# Designing a minibinder against a Pararobbsia AraC effector-binding domain

The target is an AraC effector-binding domain-containing protein from Pararobbsia, possibly just one domain of it.

Target sequence: MDAQHAFELAPPRFEHGPERKIAGFGERYRHGAVEGIPGLWYRFAPLIGKVPHQAGSVTYGVCYGGDETSFDYLAGVEVSSHVGLDETFRTVTLPATEYAVFTHRGHVSGIHQTFEMIWGRWLPESGRQFAQSPMFERYGEAFDPATSSGDVEIWCPLQT

Starting binder sequence: MAKSSSGLNSPESRKKMRRIRRIIRRAKKDAPDGDLLALYYALPIIYQQFPLSPEEGRIVFRLLFID

Folding the sequences together gives this model.
């Protein structure tokens, strides 16, 4: 891949994602007051690979449960079962549905530019609408936690 | 029989937008100066809570990032 391609946001792909059970560490944050999210990941990271019934090594960042004042965020992994999870874990189920999948390339500090392209440019021009189920960040093999850089997928559920 | 819930002037849309504006004001109040990512996290939550027309979505984006 040449350096010229690294500067552009690729068009999204469309994918029917399966139901996913996510388990990890969760916290509730007031809107705008999300400075605790990096610390949540720091606390969860040593458990990656060690969560009971963990399915694969991909990690997920999930926003859900919002109300007028606050929302939940979960830093986690997919699990095939909730059996054996102690009470420190939180869970969320990502429904089986169609997603627009966008790829952020580069350091995570720039991910707000990817969000801007999604909501500020792609969505208004797309003729589509996002569904009310959770959006999530997916950190797969192309993401390097040591450098906080690589490919991060943003999965945005679509109304059908 | 179909009652429009998508018109900007409808009572339903106005009530929804008032609730959304409160979320946006809280996000802007609590976000550190210059922390755009903190503001962008409000978008998925708003879309999860409220069905938005394309026009309502454009207003939400403007309120968060332009106004």
């Amino acid at each position: 891949m040449d350096a010229q391609h690294a500067f552009e946001l690729a068009p999204p792909r469309f994918e029917h994602g399966p139901e996913r059970k996510i388990a990890g560490f969760g916290e509730r944050y007031r809107h705008g007051a999300v400075e605790g999210i990096p610390g949540l990941w720091y606390r969860f990271a040593p458990l990656i690979g060690k969560v009971p019934h963990q399915a694969g090594s991909v990690t997920y960042g999930v926003c859900y449960g919002g109300d007028e004042t606050s929302f939940d965020y979960l830093a986690g992994v997919e699990v095939s079962s909730h059996v054996g999870l102690d009470e420190t874990f939180r869970t969320v189920t990502l429904p089986a549905t169609e997603y627009a999948v966008f790829t952020h390339r580069g350091h995570v500090s720039g991910i707000h530019q990817t969000f801007e392209m999604i909501w500020g440019r792609w969505l208004p021009e797309s003729g589509r609408q996002f569904a009310q189920s959770p959006m999530f960040e997916r950190y797969g093999e192309a993401f390097d936690p040591a450098t906080s850089s690589g490919d991060v997928e943003i999965w945005c559920p679509l109304q059908t | 029989m179909a009652k429009s819930s998508s018109g900007l002037n409808s009572p339903e849309s106005r009530k929804k937008m008032r609730r959304i504006r409160r979320i946006i004001r809280r996000a802007k109040k609590d976000a550190p100066d210059g922390d755009l990512l903190a503001l962008y996290y409000a978008l998925p939550i708003i879309y999860q809570q409220f069905p938005l027309s394309p026009e309502e979505g454009r207003i939400v984006f403007r309120l968060l990032f332009i106004d």

All structures and binding effects here, however plausible, are computed predictions rather than measurements.

## A27L+L37F+Y40H

Problem: In binder helix 2, Ala27 touches target His31. In helix 3, Leu37 contacts target Ile111, His112 and Phe115, and Tyr40 contacts target His112, Phe115 and Glu116. How does A27L+L37F+Y40H fare?

Solution: In silico, it underperforms the parent sequence, meaning the best design so far, and is dropped. Leu27 adds target Gly32, Phe37 shifts to target Val34, and His40 hydrogen-bonds to target Glu137, which loses its bond to binder Tyr41. This rearrangement may be costly, but no mutation can be singled out.

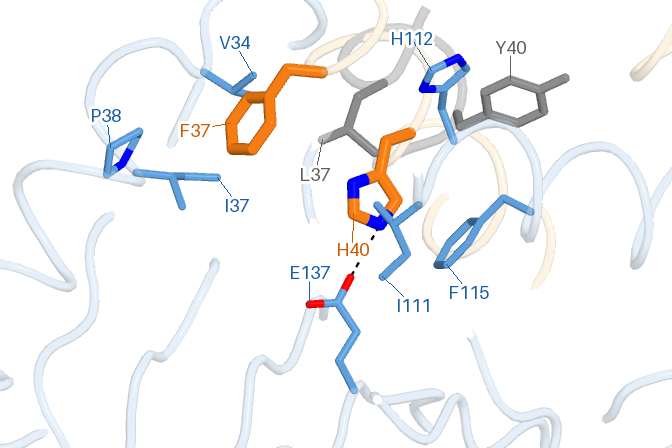
Y40H and L37F near target Val34, Phe115 and Glu137, with old side chains gray, new ones orange and target residues blue. Only one of the repeated predictions is pictured each time, with dashes for its possible hydrogen bonds; the text counts only contacts that most of the models share.

## L43P

Problem: Leu43, midway along binder helix 3, rests against target Trp119. What does L43P do?

Solution: It is predicted to destabilize the complex severely and is discarded. No reliable binding pose emerges. Proline lacks a backbone amide hydrogen and, placed directly before binder Pro44, probably distorts the helix.

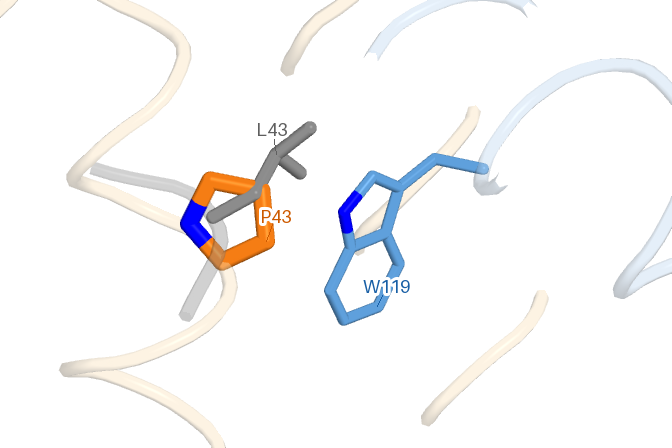
L43P beside target Trp119.

## I45M

Problem: Ile45 in binder helix 3 sits among target His31, Cys63, Tyr64 and Phe71. How does I45M compare?

Solution: The variant underperforms in silico, so Ile45 stays. Methionine reaches the same residues, but binder Arg26 loses packing against target Glu68, and binder Gln48 loses a backbone hydrogen bond to target Gln132. The stiffer, branched isoleucine may fit this largely aromatic patch better.

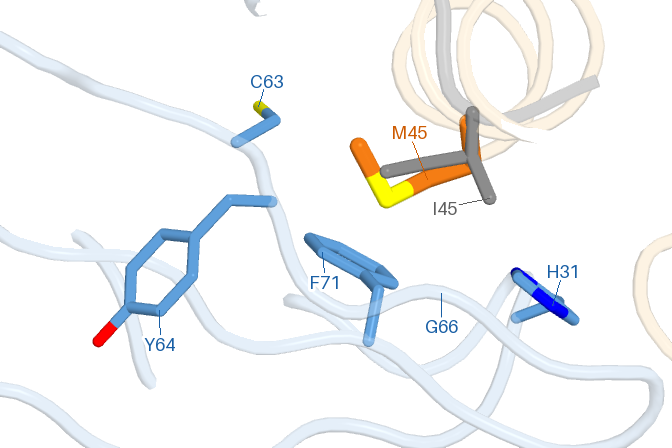
I45M among target His31, Cys63, Tyr64 and Phe71.

## P51L

Problem: Pro51, in the loop after binder helix 3, only grazes target Gln132. What follows from P51L?

Solution: It greatly outperforms in silico and becomes the parent sequence. Leu51 lies against target Gln132 and Gln159, and binder Tyr41 gains contact with target Phe115. Added packing or a freer loop may help, though either could depend on the surrounding binder residues.

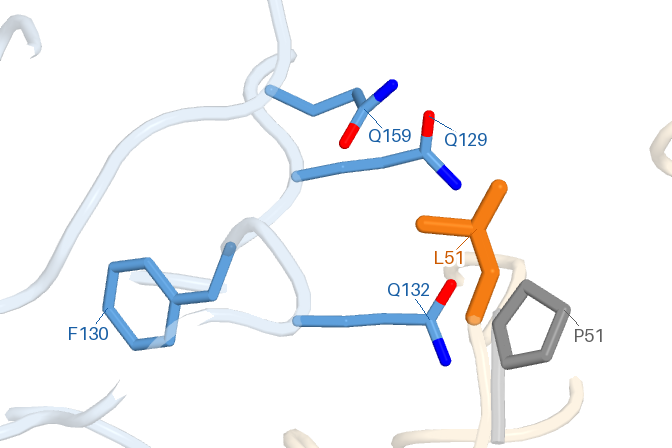
P51L near target Gln132 and Gln159.

## D30N+Q49I+F61Y

Problem: Binder Asp30 (helix 2) forms a salt bridge with target Arg30. Binder Gln49 (helix 3) touches target Gly66 and hydrogen-bonds to the Asp67 backbone, while binder Phe61 (helix 4) meets target Glu116, Trp119 and Gly120. What does D30N+Q49I+F61Y do?

Solution: The combination is predicted to stabilize the complex, and all three mutations carry forward. Asn30 hydrogen-bonds to target Arg30 and the His31 backbone. Ile49 keeps its packing without the Asp67 bond, and Tyr61 retains target Trp119 and Gly120. Binder Leu51 loses target Gln159. Which mutation supplies the gain is unresolved.

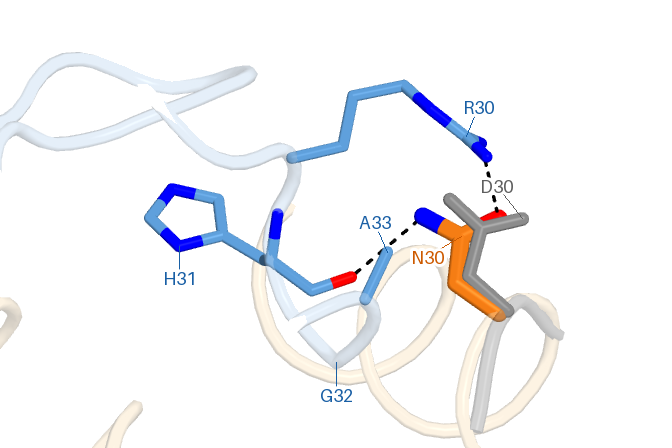
D30N with target Arg30, His31, Gly32 and Ala33.

## N30H+L43F+L52I

Problem: Binder Asn30 bonds to target Arg30 and His31, binder Leu43 touches target Trp119, and the backbone of binder loop residue Leu52 bonds to target Gln129. How does N30H+L43F+L52I fare?

Solution: It underperforms heavily in silico and is set aside. The binder cannot be placed with confidence, so its new contacts are unknown. Crowding between Phe43 and target Trp119 is one possible cause among several.

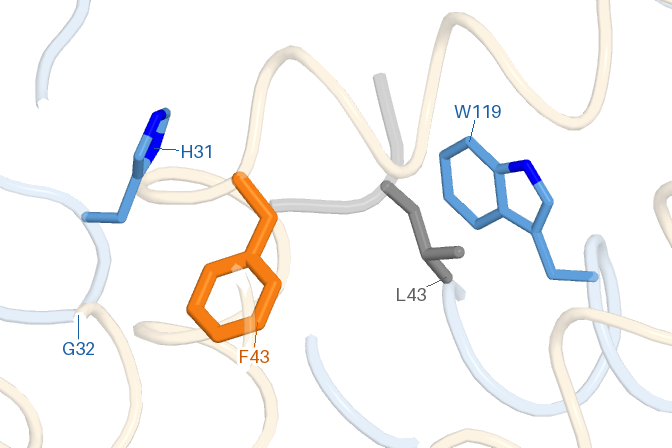
L43F near target Trp119, with the variant overlaid on the parent's pose.

## L43Q

Problem: L43Q puts a polar side chain of similar size where binder Leu43 meets target Trp119. What is the effect?

Solution: The mutation is predicted to destabilize the complex, so leucine remains. Gln43 still touches the tryptophan, while binder Leu37 loses target His112. An amide is probably a poorer partner than leucine for the broad indole ring.

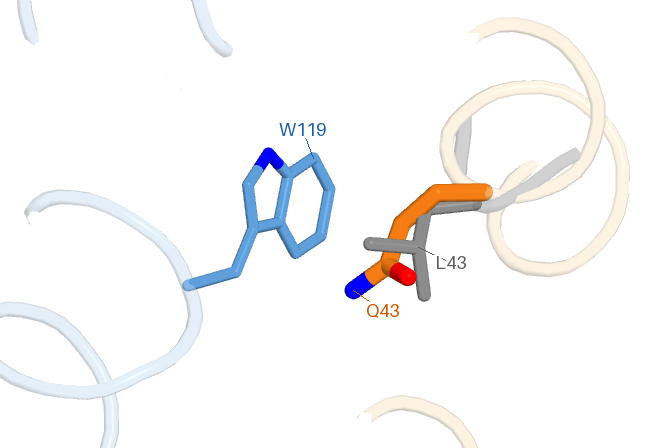
L43Q beside target Trp119.

## Y41K

Problem: Tyr41 in binder helix 3 contacts target Val34, Ile37, Cys63 and Tyr73, and hydrogen-bonds to target Glu137. What happens with Y41K?

Solution: Predicted binding is about unchanged, and the parent sequence stands. Lys41 gives up the ring's packing but forms a salt bridge with Glu137. The charge pair may compensate for the lost hydrophobic contact.

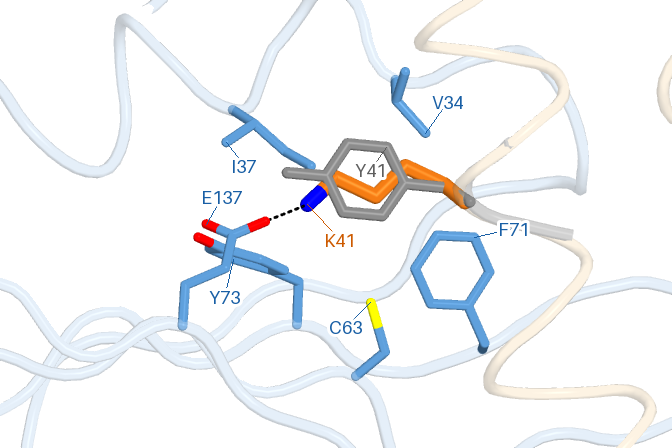
Y41K among target Val34, Ile37, Tyr73 and Glu137.

## A38T

Problem: Ala38 in binder helix 3 lies against target Gly32. How does A38T compare?

Solution: The variant underperforms by a wide margin in silico and is not kept. Thr38 touches target Gly32 and Val34, but binder Ala31 loses Gly32. The branched side chain may wedge apart a close approach to this target loop, and threonine also suits helices less than alanine does.

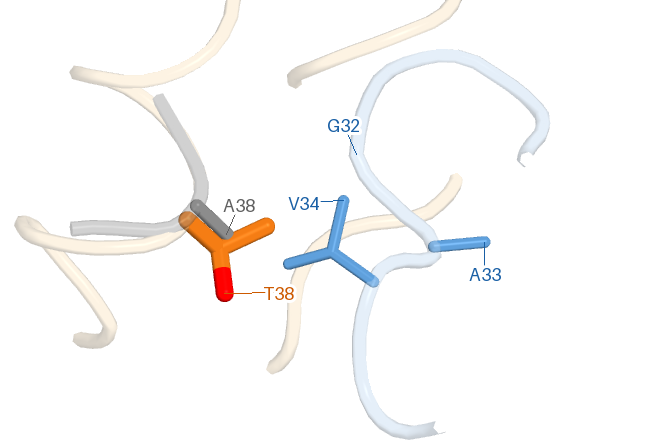
A38T beside target Gly32, Ala33 and Val34.

## Y40Q+L43W+L52N

Problem: Binder Tyr40 covers target His112, Phe115 and Glu116, while binder Leu43 and Leu52 meet target Trp119 and Gln129, respectively. What does Y40Q+L43W+L52N do?

Solution: It is predicted to destabilize the complex greatly, leaving the parent sequence in place. There is no trustworthy pose to inspect. Removing one ring and adding a larger one nearby could spoil the fit against the target helix, but the effects cannot be separated.

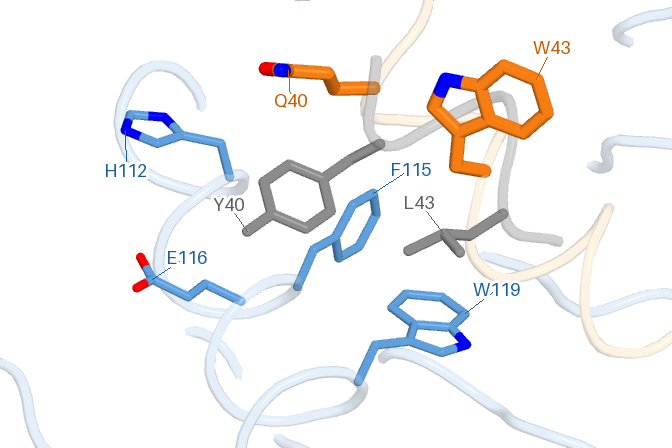
Y40Q and L43W overlaid on the parent's pose, near target His112, Phe115, Glu116 and Trp119.

## P44M

Problem: Pro44, within binder helix 3, touches target Trp119 and Met135. What follows from P44M?

Solution: This variant outperforms in silico and becomes the parent sequence. Met44 keeps both contacts and reaches target Phe115, while binder Tyr40 gains target Trp119. The benefit could come from fuller hydrophobic packing or from relieving the helix of a proline.

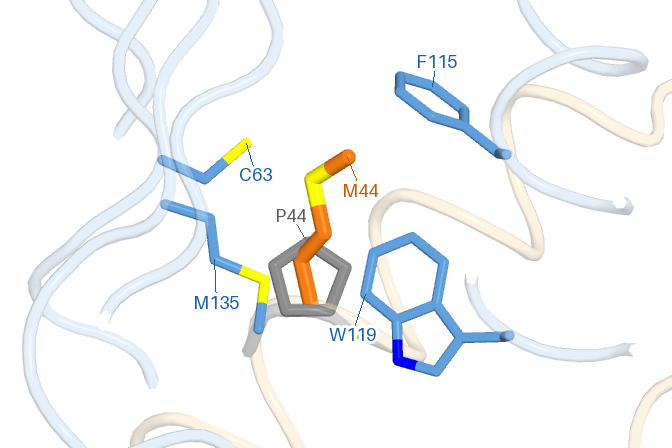
P44M among target Phe115, Trp119 and Met135.

## M44A

Problem: Binder Met44 spans target Phe115, Trp119 and Met135. What happens when M44A shortens it to a methyl group?

Solution: The two designs perform about equally in silico, and Met44 is retained. Ala44 touches only Trp119. Since the long side chain appears dispensable, the gain from P44M probably owes more to removing proline than to extra packing.

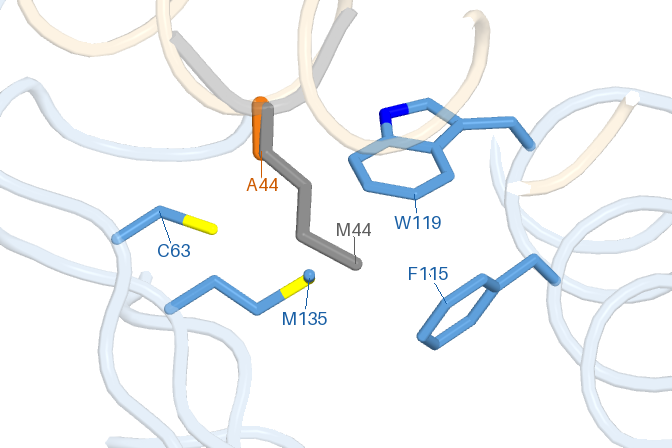
M44A among target Phe115, Trp119 and Met135.

## Y40N+M44Y+Q48V

Problem: Binder Tyr40 and Met44 both contact target Phe115 and Trp119. Gln48, also in helix 3, hydrogen-bonds to the target Cys63 backbone and lies along target Gln132, Ser133 and Pro134. How does Y40N+M44Y+Q48V fare?

Solution: It drastically underperforms in silico and is dropped. Its placement on the target is uncertain. Valine cannot make glutamine's side-chain hydrogen bond, though lost packing at binder position 40 or crowding at 44 could matter as much.

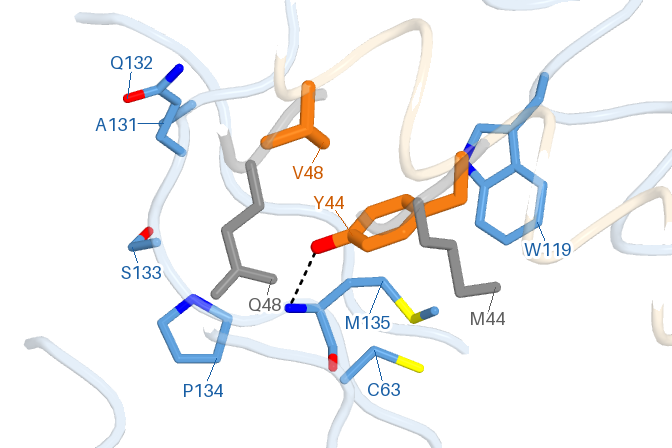
M44Y and Q48V near target Cys63, Trp119, Pro134 and Met135.

## N30A+L36F+F50I

Problem: Binder Asn30 bonds to target Arg30 and His31, binder Leu36 (helix 3) touches target His112, and binder loop residue Phe50 brushes target Gln132. What does N30A+L36F+F50I do?

Solution: Predicted stability hardly moves, so the parent sequence stays. Ala30 keeps only its contact with target Gly32, while Phe36 and Ile50 touch what their predecessors do. The Asn30 hydrogen bonds seem nonessential, unless the other mutations mask their loss.

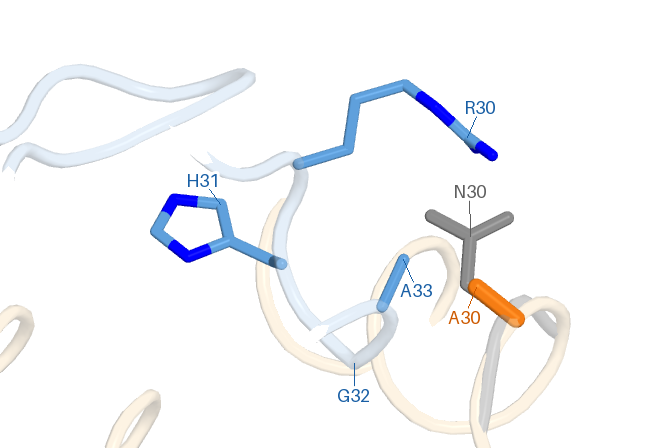
N30A with target Arg30, His31 and Gly32.

## R26K

Problem: Arg26 in binder helix 2 hydrogen-bonds to the target Glu68 backbone and touches target Thr69. How does R26K compare?

Solution: It roughly matches the parent sequence in silico and is not adopted. Lys26 makes the same contacts, suggesting that either long, positive side chain suits this acidic loop.

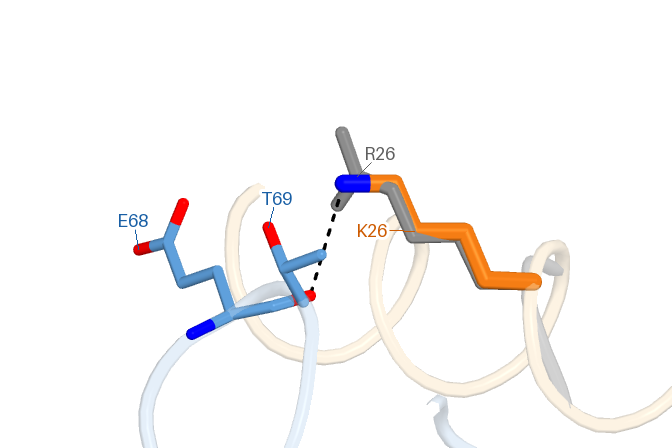
R26K beside target Glu68 and Thr69.

## M44A+I49L+L51P

Problem: Binder Met44 contacts target Phe115, Trp119 and Met135; binder Ile49, target Gly66 and Asp67; and binder Leu51, target Gln132 and Gln159. What happens with M44A+I49L+L51P?

Solution: The complex is predicted to be about as stable as before, and the parent sequence is kept. Ala44 loses Phe115, Pro51 loses Gln159, and Leu49 keeps its packing but lacks a backbone bond to Gln132. The contacts do not explain why restoring proline is tolerated after the large gain from P51L; the value of Leu51 may depend on its neighbours.

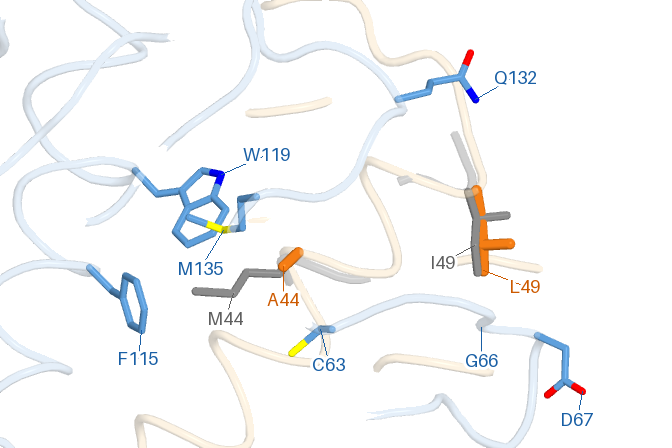
M44A and I49L near target Gly66, Asp67, Trp119 and Met135.

## I23L+Q48V+F50V

Problem: Ile23 in binder helix 2 touches target His31 and Glu68, binder Gln48 bonds to target Cys63, and binder Phe50 skims target Gln132. How does I23L+Q48V+F50V fare?

Solution: It is predicted to destabilize the complex sharply and is discarded. No dependable pose is found. Both variants containing Q48V behave this way, which casts suspicion on losing the glutamine, although that mutation is never tested alone.

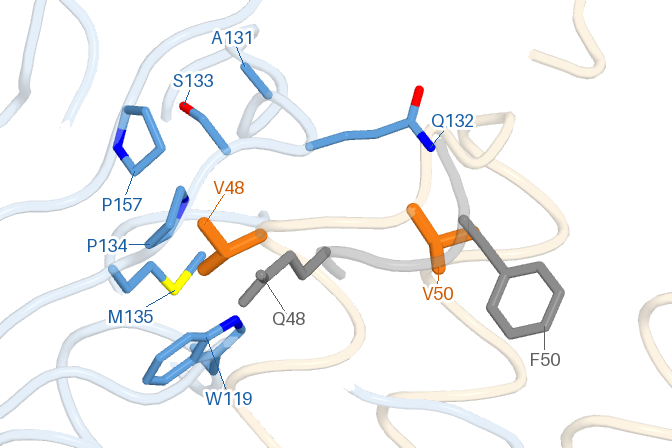
Q48V and F50V overlaid on the parent's pose, near target Gln132, Ser133 and Pro134.

## D30N+P44M+Q49I+P51L+F61Y

The best design overall carries these mutations and greatly outperforms the starting binder in silico.

Final binder sequence: MAKSSSGLNSPESRKKMRRIRRIIRRAKKNAPDGDLLALYYALMIIYQIFLLSPEEGRIVYRLLFID

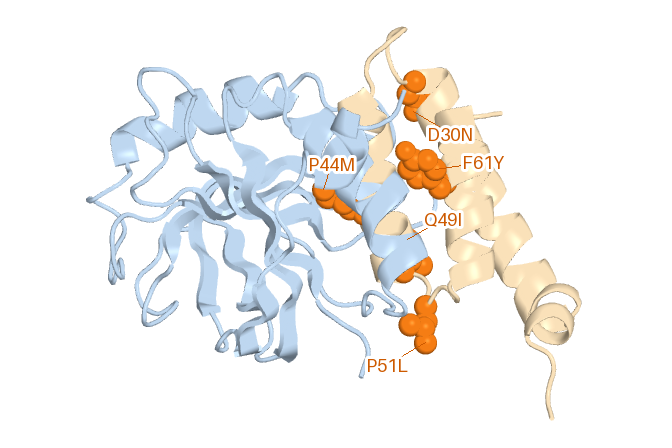
The final complex, with the target pale blue, the binder pale orange and side chains that differ from the start as orange spheres.

## What this target wants from a binder

Binder helix 3 carries most of the modelled interface. The predictions favor hydrophobic side chains toward target Phe115 and Trp119, supplied by binder Leu37, Tyr40, Leu43 and the untested Tyr47. They also favor small Ala38, branched Ile45, and methionine or alanine at 44. Binder position 41 accepts tyrosine or lysine as a partner for target Glu137, and Gln48 is probably worth keeping for its bond to the target Cys63 backbone.

At the edges, arginine or lysine at binder position 26 suits the target's acidic loop, and positions 30, 36, 49 and 50 appear tolerant in combination. Leucine at 51 is favored, though its advantage seems to depend on context.

The predictions argue against proline within helix 3, threonine at 38, glutamine at 43 and methionine at 45. Aromatic residues at 43 and replacements of Tyr40 also look risky, although that evidence comes only from combined mutations.